# Reading an Interface Around a Loop Phenylalanine

Let's begin with one side chain: a phenylalanine, a big greasy ring, sitting in a loop on the surface of our target. A binder that wants this site has to give that ring company while satisfying the charged and polar groups around it.

The target is the dinitrogenase iron-molybdenum cofactor biosynthesis domain-containing protein from Candidatus Methanofastidiosa. No one has measured an affinity behind anything I show; structures and outcomes alike are computed predictions.

Target sequence: MKVAIPTGFIGGLEDEIFPHFGKAPTFTLVDIKDNMVKSTEIIKNSGEHFGGLLTPSDILLEKNIQALICLGAGPRALEKLRSQKVEIYITIQGLAKEALEYFIQGRLHKMSNEEACKDHMH

Starting binder, a 67-residue minibinder: MSEAVEKFIKELEKIPPEDETRMYYEINIFLKKRLSREETAELMVRINALDGDLERIKEAIREFFSQ

Here is the predicted structure of the unmutated complex.
């Protein structure tokens, strides 16, 4: 399973989760097999690599991610990911490493279609 | 608390409007020093939904700390 985490300027599992997935300076991509981290990759969230034409979601989809771990999310920036069957998990953890550990343990909240439609209601 | 909030809002106004990454970074640092993890997450969700509208973001911060 390949998972993306929006991270700060350094990136990696020792960095903090960036509070806005679309404006994160980096994404940390983690390959998980048998509940163990097999590899990590740090990529820049820079449209400049593609002449500024790719959105953050496009960048992640090119990497074939299956899940995104983020701080509670506004819905429209994530809609492209969800339309391509990427699962969205919500964390309040500060470090990417902590959020990933909670994800592996099944302790993170998975965003449902209903929540994506209602994140601005009540 | 309102003095610290207004001082911070003035600092946000100094960030170039095209540097939204810096804006979100500074907001998160300010909130984490003063709020619980749960409160910071709640307010950041509200701020992220404002799509970089600095005036509305400033209002959201002021409103949260006025309660």
């Amino acid at each position: 399973m390949k998972v993306a985490i929006p991270t700060g300027f350094i990136g990696g599992l020792e960095d903090e989760i960036f509070p806005h997935f679309g404006k994160a300076p980096t994404f940390t991509l983690v390959d998980i097999k048998d509940n163990m981290v097999k590899s990590t990759e740090i990529i820049k969230n820079s449209g400049e690599h593609f002449g500024g034409l790719l959105t953050p979601s496009d960048i992640l989809l090119e990497k074939n991610i299956q899940a995104l771990i983020c701080l509670g999310a506004g819905p429209r920036a994530l809609e492209k990911l969800r339309s391509q069957k990427v699962e969205i998990y919500i964390t309040i953890q500060g470090l990417a490493k902590e959020a990933l550990e909670y994800f592996i343990q099944g302790r993170l909240h998975k965003m449902s279609n209903e929540e994506a439609c209602k994140d601005h209601m009540h | 608390m309102s003095e610290a909030v207004e001082k911070f809002i003035k600092e946000l106004e100094k960030i170039p409007p095209e540097d939204e990454t810096r804006m979100y970074y500074e907001i998160n640092i300010f909130l984490k020093k003063r709020l619980s993890r749960e409160e910071t997450a709640e307010l950041m969700v509200r701020i992220n939904a404002l799509d970089g509208d600095l005036e509305r973001i400033k209002e959201a911060i002021r409103e949260f700390f006025s309660q």

Our phenylalanine is target F18. Nearby are target F9, E16, P19, H20, K23 and P25; further along lie L71 and G72, then I92, Q93 and E98. The binder brings two helices. On helix 2, binder T21, Y24 and Y25 touch F18, E20 pairs with K23, N28 packs on P19, and K32 forms a salt bridge with E16. On helix 3, binder R37 pairs with E98, A41 touches I92, M44 and V45 cover L71 and G72, and N48 hydrogen-bonds to the backbone of P19.

## Helix 2 meets the F18 loop

The first mutant carries T21I, N28S, R34A and A41S, and it is far inferior by the score. Binder T21 starts out packed on target F9, F18 and P25, with a hydrogen bond to the backbone of K23. Isoleucine keeps the grease but cannot make that bond, which may hurt. N28 and A41 lose known contacts too, while R34 has no steady one. The model no longer places this binder with confidence, so no single replacement can be blamed, and the start remains the best design so far.

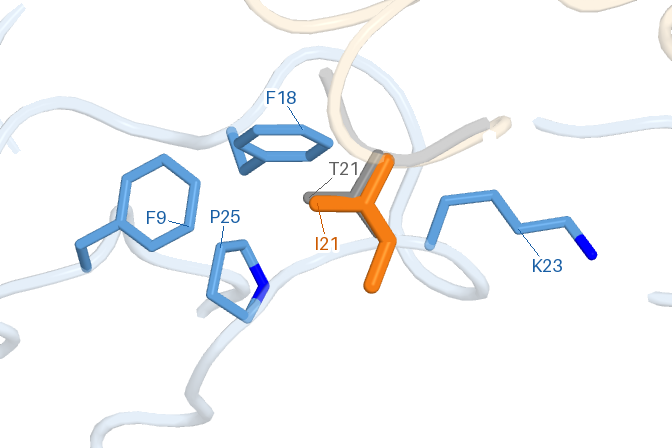
Binder T21I with target F9, F18, K23 and P25; the old side chain is gray, the new one orange and the target blue. These views use one predicted model apiece and draw its polar contacts as dashes; some don't hold up in repeat predictions, and the text doesn't count them.

Next come T21S, Y25T, V45R and N48D together: again far inferior by the score. Serine at 21 keeps a hydroxyl but loses a methyl. Y25->T removes an aromatic ring that packs on target F9 and F18, and that lost ring is a plausible cost. V45 leaves G72, and N48 its place by P19 and H20. The pose is uncertain here as well, and the start stands.

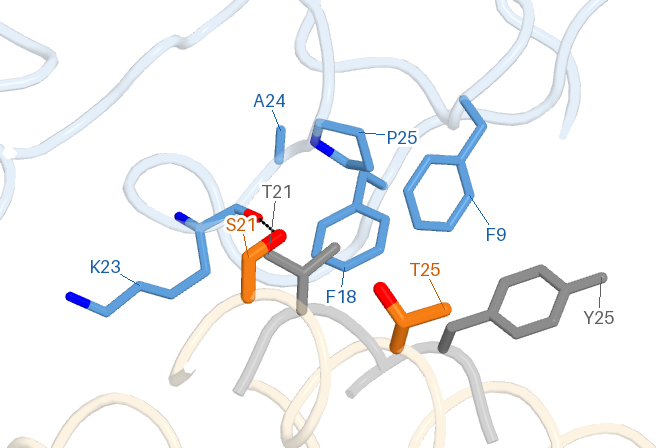
Binder T21S and Y25T, with target F9, F18, K23, A24 and P25.

The third mutant pairs Y25->W with K32->N, and it is inferior by the score, though not by the widest margin. Tryptophan is still aromatic but bulkier than the tyrosine that sits on F9 and F18. Asparagine has no charge to offer target E16, so the salt bridge from K32 cannot survive; that may be part of the loss. Without a trustworthy pose, we can't divide the blame. Nothing is carried forward.

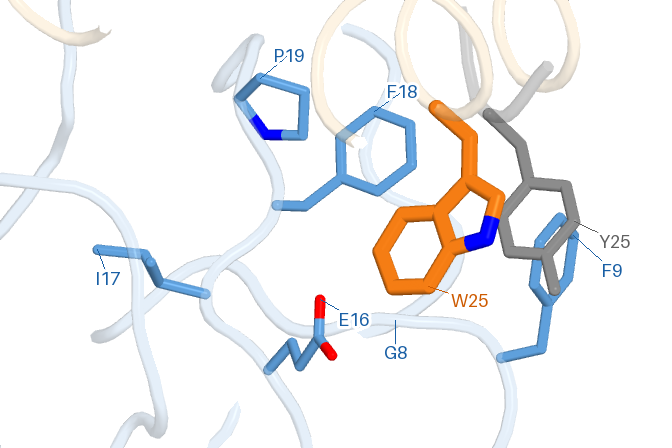
Binder Y25W beside target G8, F9, E16, I17, F18 and P19.

Now Y25L, A41I, V45R and A49P. This mutant is inferior by the score. Leucine at 25 is greasy but not aromatic, so it cannot replace tyrosine's ring-to-ring company with F9 and F18. On helix 3, A41 gives up a small side chain beside I92 for a larger one, V45 trades grease near G72 for charge, and A49, with no steady contact, becomes proline. The prediction settles on no clear arrangement, and the start is kept.

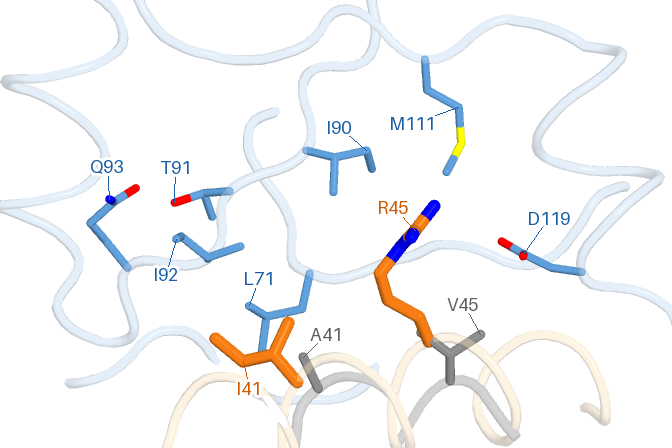
Binder A41I and V45R, with target L71, I90, T91, I92, Q93, M111 and D119.

## Y24 between F18, H20 and K23

Move one residue back along helix 2. The mutant with Y24A and A49Y is far inferior by the score. Binder Y24 lies against target F18, H20 and K23, and alanine leaves almost nothing to cover them; that loss of surface is the likeliest reason. A49 had no steady contact to lose, but its new tyrosine still comes along, so the case isn't clean. The start holds its place.

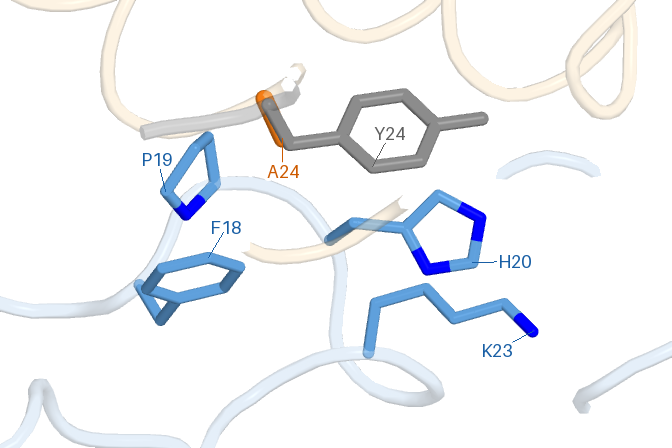
Binder Y24A, laid onto the earlier design's pose, with target F18, P19, H20 and K23.

What if the new residue at 24 is acidic, with K23 so close? The mutant has Y24D, A41S, V45I and N48Q, and it is far inferior by the score. Aspartate could in principle attract K23, but it is small and charged where a ring lay against F18. N48->Q keeps the amide on a longer arm, while 41 and 45 change more modestly. The model gives no dependable contacts, and the best design so far is unchanged.

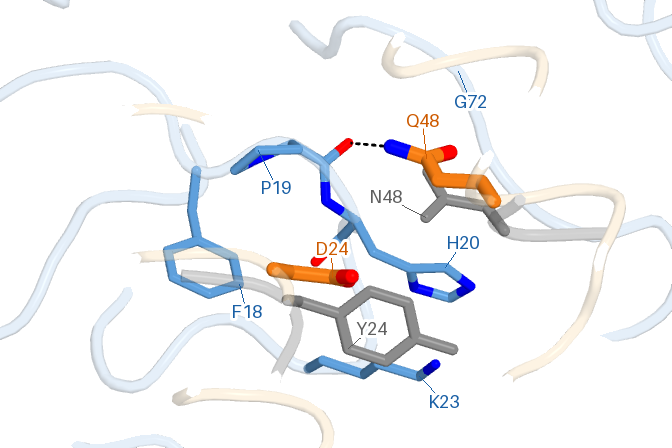
Binder N48Q and Y24D, with target F18, P19, H20, K23 and G72.

E20L and Y25N arrive together, and the mutant is far inferior by the score. Binder E20 packs on target K23 and forms a salt bridge with it; leucine cannot. Asparagine at 25 swaps the aromatic ring against F9 and F18 for a small polar group, a poor match for two phenylalanines. Either change could matter, and the uncertain pose doesn't separate them. We stay with the start.

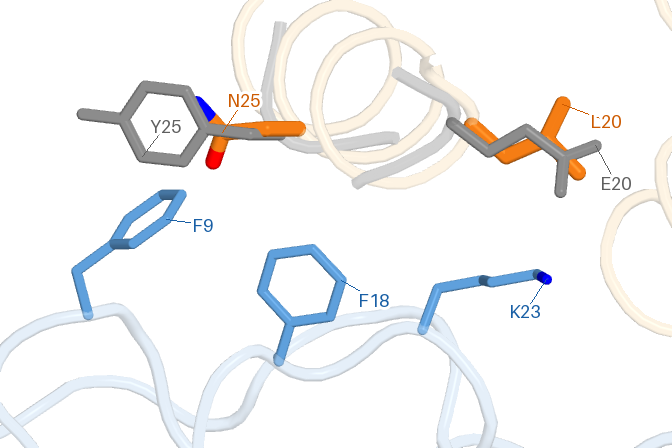
Binder Y25N and E20L, with target F9, F18 and K23.

The following mutant combines T21I, Y24F, R37K and M44Y, and is far inferior by the score. Y24->F is gentle: the ring stays and only the hydroxyl goes. R37->K keeps the positive charge that faces target E98. T21->I gives up the side chain's hydrogen bond to K23's backbone, and M44->Y puts a bulky ring near P19 and L71. The contacts can't be read with confidence, so I can't say which one hurts. The start goes on.

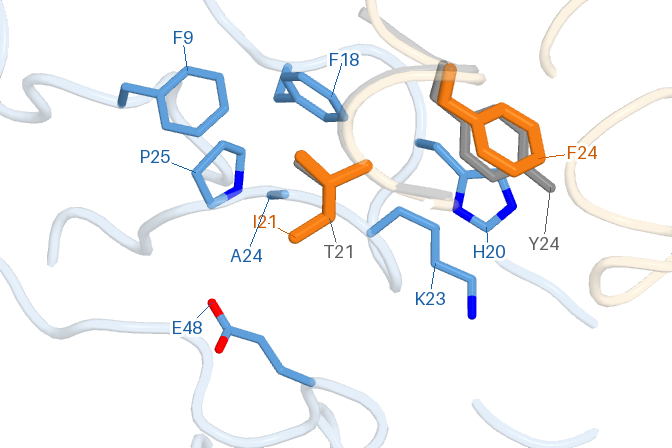
Binder T21I and Y24F, with target F9, F18, H20, K23, A24, P25 and E48.

## Helix 3 along I92 and Q93

Here is a smaller pair on helix 3: A41S and A49L. This mutant is far superior by the score and becomes the best design so far. S41 still packs on target I92, and its hydroxyl now hydrogen-bonds to the backbone of Q93. L49 makes only light contact with A73 and G74, while V45 gains packing on L71. The new hydrogen bond is a reasonable explanation, but the two replacements were never separated.

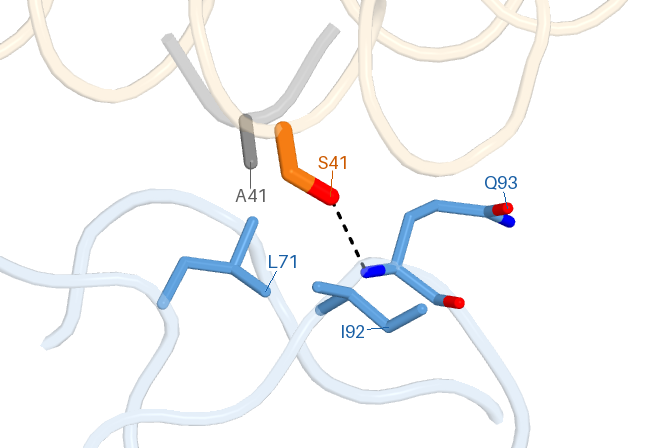
Binder A41S with target L71, I92 and Q93.

On that new background we try T21S, N28H, S41I and N48S, and the mutant is far inferior by the score. S41->I removes the hydroxyl that bonds to Q93's backbone, which may be one cost. T21 and N48 also give up side chains that hydrogen-bond to backbone, at K23 and P19, for a shorter serine, and N28 becomes a ring near P19. The pose is unreliable. S41 and L49 stay in the best design so far.

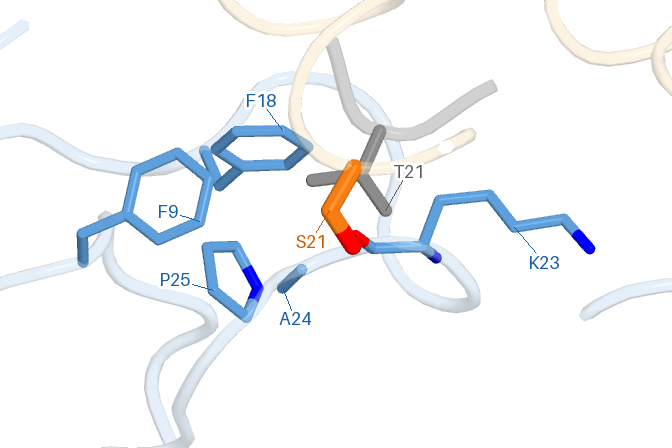
Binder T21S with target F9, F18, K23, A24 and P25.

## The corner of E16, P19 and Q93

Four replacements come next: N28Y, K32R, M44I and V45T. The mutant is superior by the score and takes over as the best design so far. Where N28 only packed on P19, Y28 packs on target E16, P19 and Q93 and hydrogen-bonds to E16 and Q93. R32 keeps the salt bridge with E16 and packs on it too. I44 covers P19 and L71, while T45 just grazes G72. The larger, still polar Y28 probably helps, though the four aren't separated.

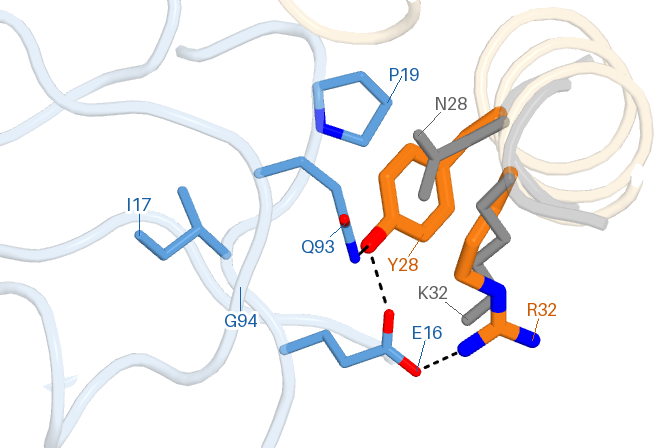
Binder N28Y and K32R, with target E16, I17, P19, Q93 and G94.

Now E20S, Y24E, R32G and D51Y, built on that design. The mutant is far inferior by the score. R32->G deletes the charge that answers E16, E20->S ends the salt bridge with K23, and Y24->E replaces the ring on F18 and H20 with an acid. D51 touches nothing steadily. So much chemistry goes at once that the loss is unsurprising, but it cannot be assigned, and no confident arrangement emerges. The best design so far stays.

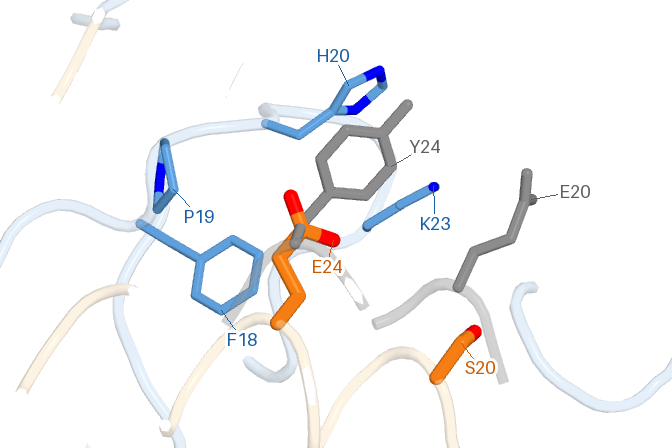
Binder Y24E and E20S, with target F18, P19, H20 and K23.

I44Y and N48M make a narrower test on helix 3, and the mutant is far inferior by the score. N48 hydrogen-bonds to the backbone of both P19 and G72 and packs on H20; methionine's greasy side chain cannot replace those bonds, a likely penalty. I44->Y also puts a bulkier ring by P19 and L71. With the pose in doubt, both remain suspects, and both original residues are kept.

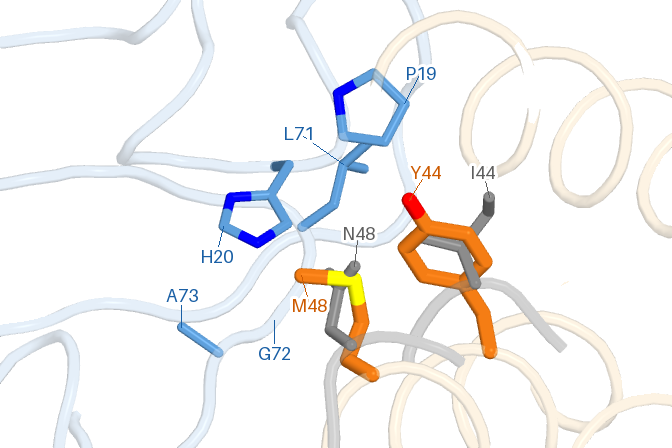
Binder N48M and I44Y, with target P19, H20, L71, G72 and A73.

## Charge around K23

Consider E20A with E38Q. This mutant is on a par with the best design so far by the score, so it does not replace it. The pose is readable: A20 still packs on target K23, but the salt bridge is gone. Q38 grazes I92 just as E38 did, and N48 loses its packing on H20. One inference is that the K23 salt bridge adds little here, unless E38->Q quietly compensates.

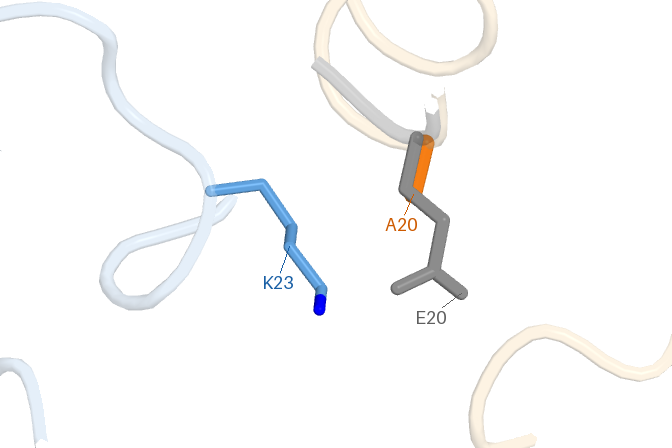
Binder E20A with target K23.

T21V and L49R follow, and the mutant is far inferior by the score. V21 still packs on F9, F18 and P25 but loses the hydrogen bond to K23's backbone. R49 gains a salt bridge with target D119, and S41 adds a hydrogen bond to L71's backbone. Meanwhile Y28 loses its contacts with E16, and Y25 comes off F9. The missing bond at 21 may matter, but the wider shift and the second replacement keep that uncertain. We carry on with T21 and L49.

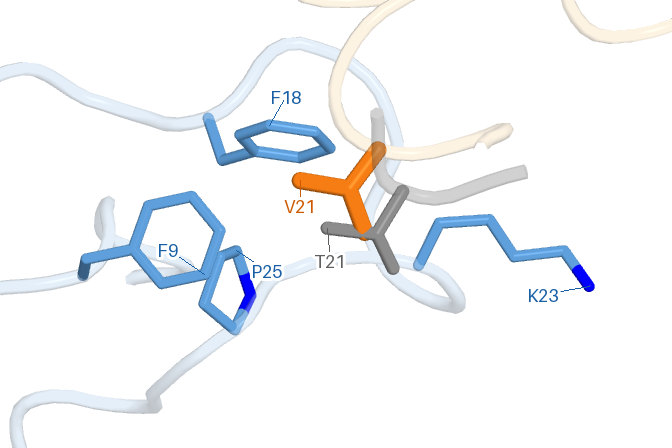
Binder T21V with target F9, F18, K23 and P25.

## From F18 across to E98

This mutant brings Y24R, R32A, I44T and T45V, and it is far inferior by the score. Y24->R places a positive charge near target K23, where like charges repel, and takes the ring off F18. R32->A drops the partner for E16, and I44->T trims the grease on P19 and L71. The model offers no firm pose, so these remain joint suspects, and the best design so far is untouched.

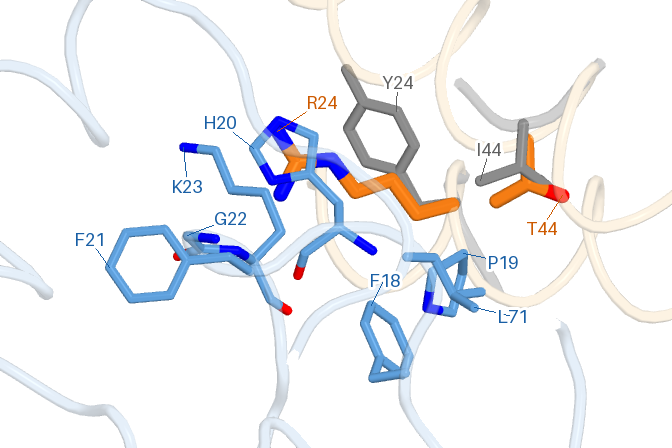
Binder Y24R and I44T, laid onto the earlier design's pose, with target F18, P19, H20, F21, G22, K23 and L71.

R37P and L49M: far inferior by the score. R37 forms a salt bridge with E98, hydrogen-bonds to Q93's backbone and packs on I92 and Q93. Proline keeps only the I92 packing, and losing that charged, bonding side chain is the natural suspect. M49 makes light contact, much as L49 does. But Y28 also comes away from E16 and Y25 from F9, so the damage isn't purely local. R37 and L49 are retained.

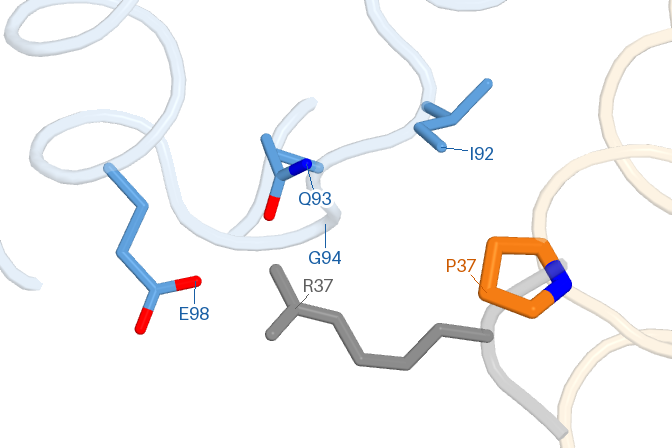
Binder R37P with target I92, Q93, G94 and E98.

Then Y24R, Y25F, Y28L and L49V, and the mutant is far inferior by the score. Y25->F keeps the ring and loses just a hydroxyl. Y28->L is harsher, since leucine cannot make the hydrogen bonds to E16 and Q93. Y24->R again sets a positive charge near K23. The pose is not trustworthy, so the blame stays shared, and the best design so far keeps all three tyrosines.

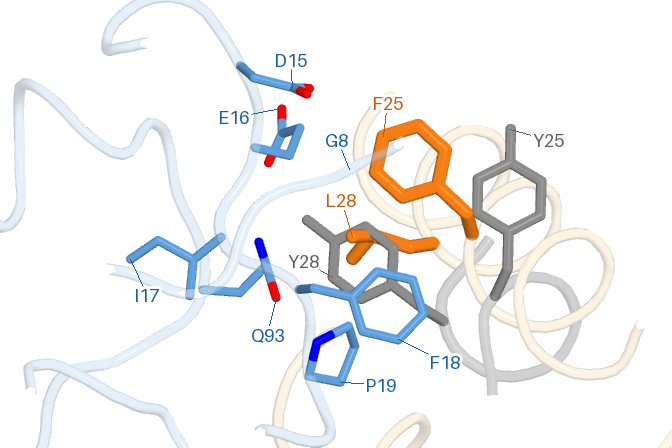
Binder Y28L and Y25F, with target G8, D15, E16, I17, F18, P19 and Q93.

The overall best is therefore the mutant that added N28Y, K32R, M44I and V45T to A41S and A49L. By the score it is far superior to the start, and its interface is modelled with confidence.

Final design: MSEAVEKFIKELEKIPPEDETRMYYEIYIFLRKRLSREETSELITRINLLDGDLERIKEAIREFFSQ

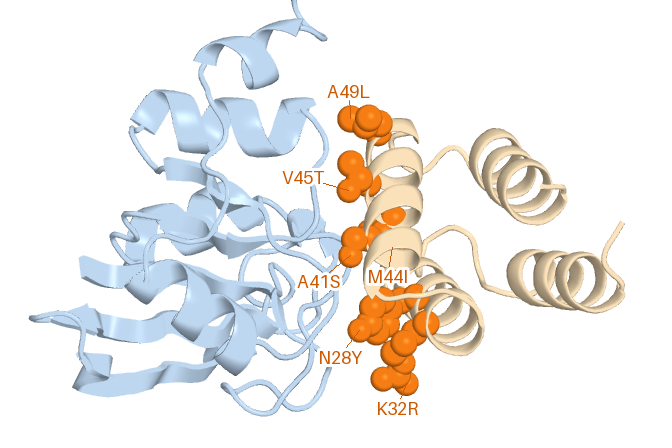
The whole final complex, target pale blue and binder pale orange, with side chains that differ from the start as orange spheres.

## What this target wants from a binder

The predictions favor aromatic cover for F18 and its neighbours. Keep tyrosine at binder 24 and 25: every replacement tried at either is inferior, including the mild change to phenylalanine, though always in company with others. At 21, threonine pairs grease with a hydrogen bond to K23's backbone; isoleucine, valine and serine each lack part of that, and all sit in inferior mutants.

For the E16 and Q93 corner, they favor a large side chain that can hydrogen-bond at 28, with tyrosine the best seen, and a positive charge at 32. R37 answers E98 and Q93. Proline fares badly there, and lysine appears only in a crowded, inferior mutant.

On helix 3, serine at 41 suits I92 and Q93's backbone in the best designs, though it can't rescue a mutant by itself. Isoleucine at 44 fits P19 and L71, while tyrosine and threonine there come only with losses. Keep asparagine at 48: aspartate, glutamine, serine and methionine all appear in far inferior mutants. Positions 45 and 49 make light contact, so their own worth is unclear, as is that of the E20 salt bridge.

Avoid, above all, stripping rings from F18, putting positive charge beside K23, or leaving E16 and E98 without a positively charged partner. These are lessons from mostly bundled replacements, so treat them as strong hints to test one at a time.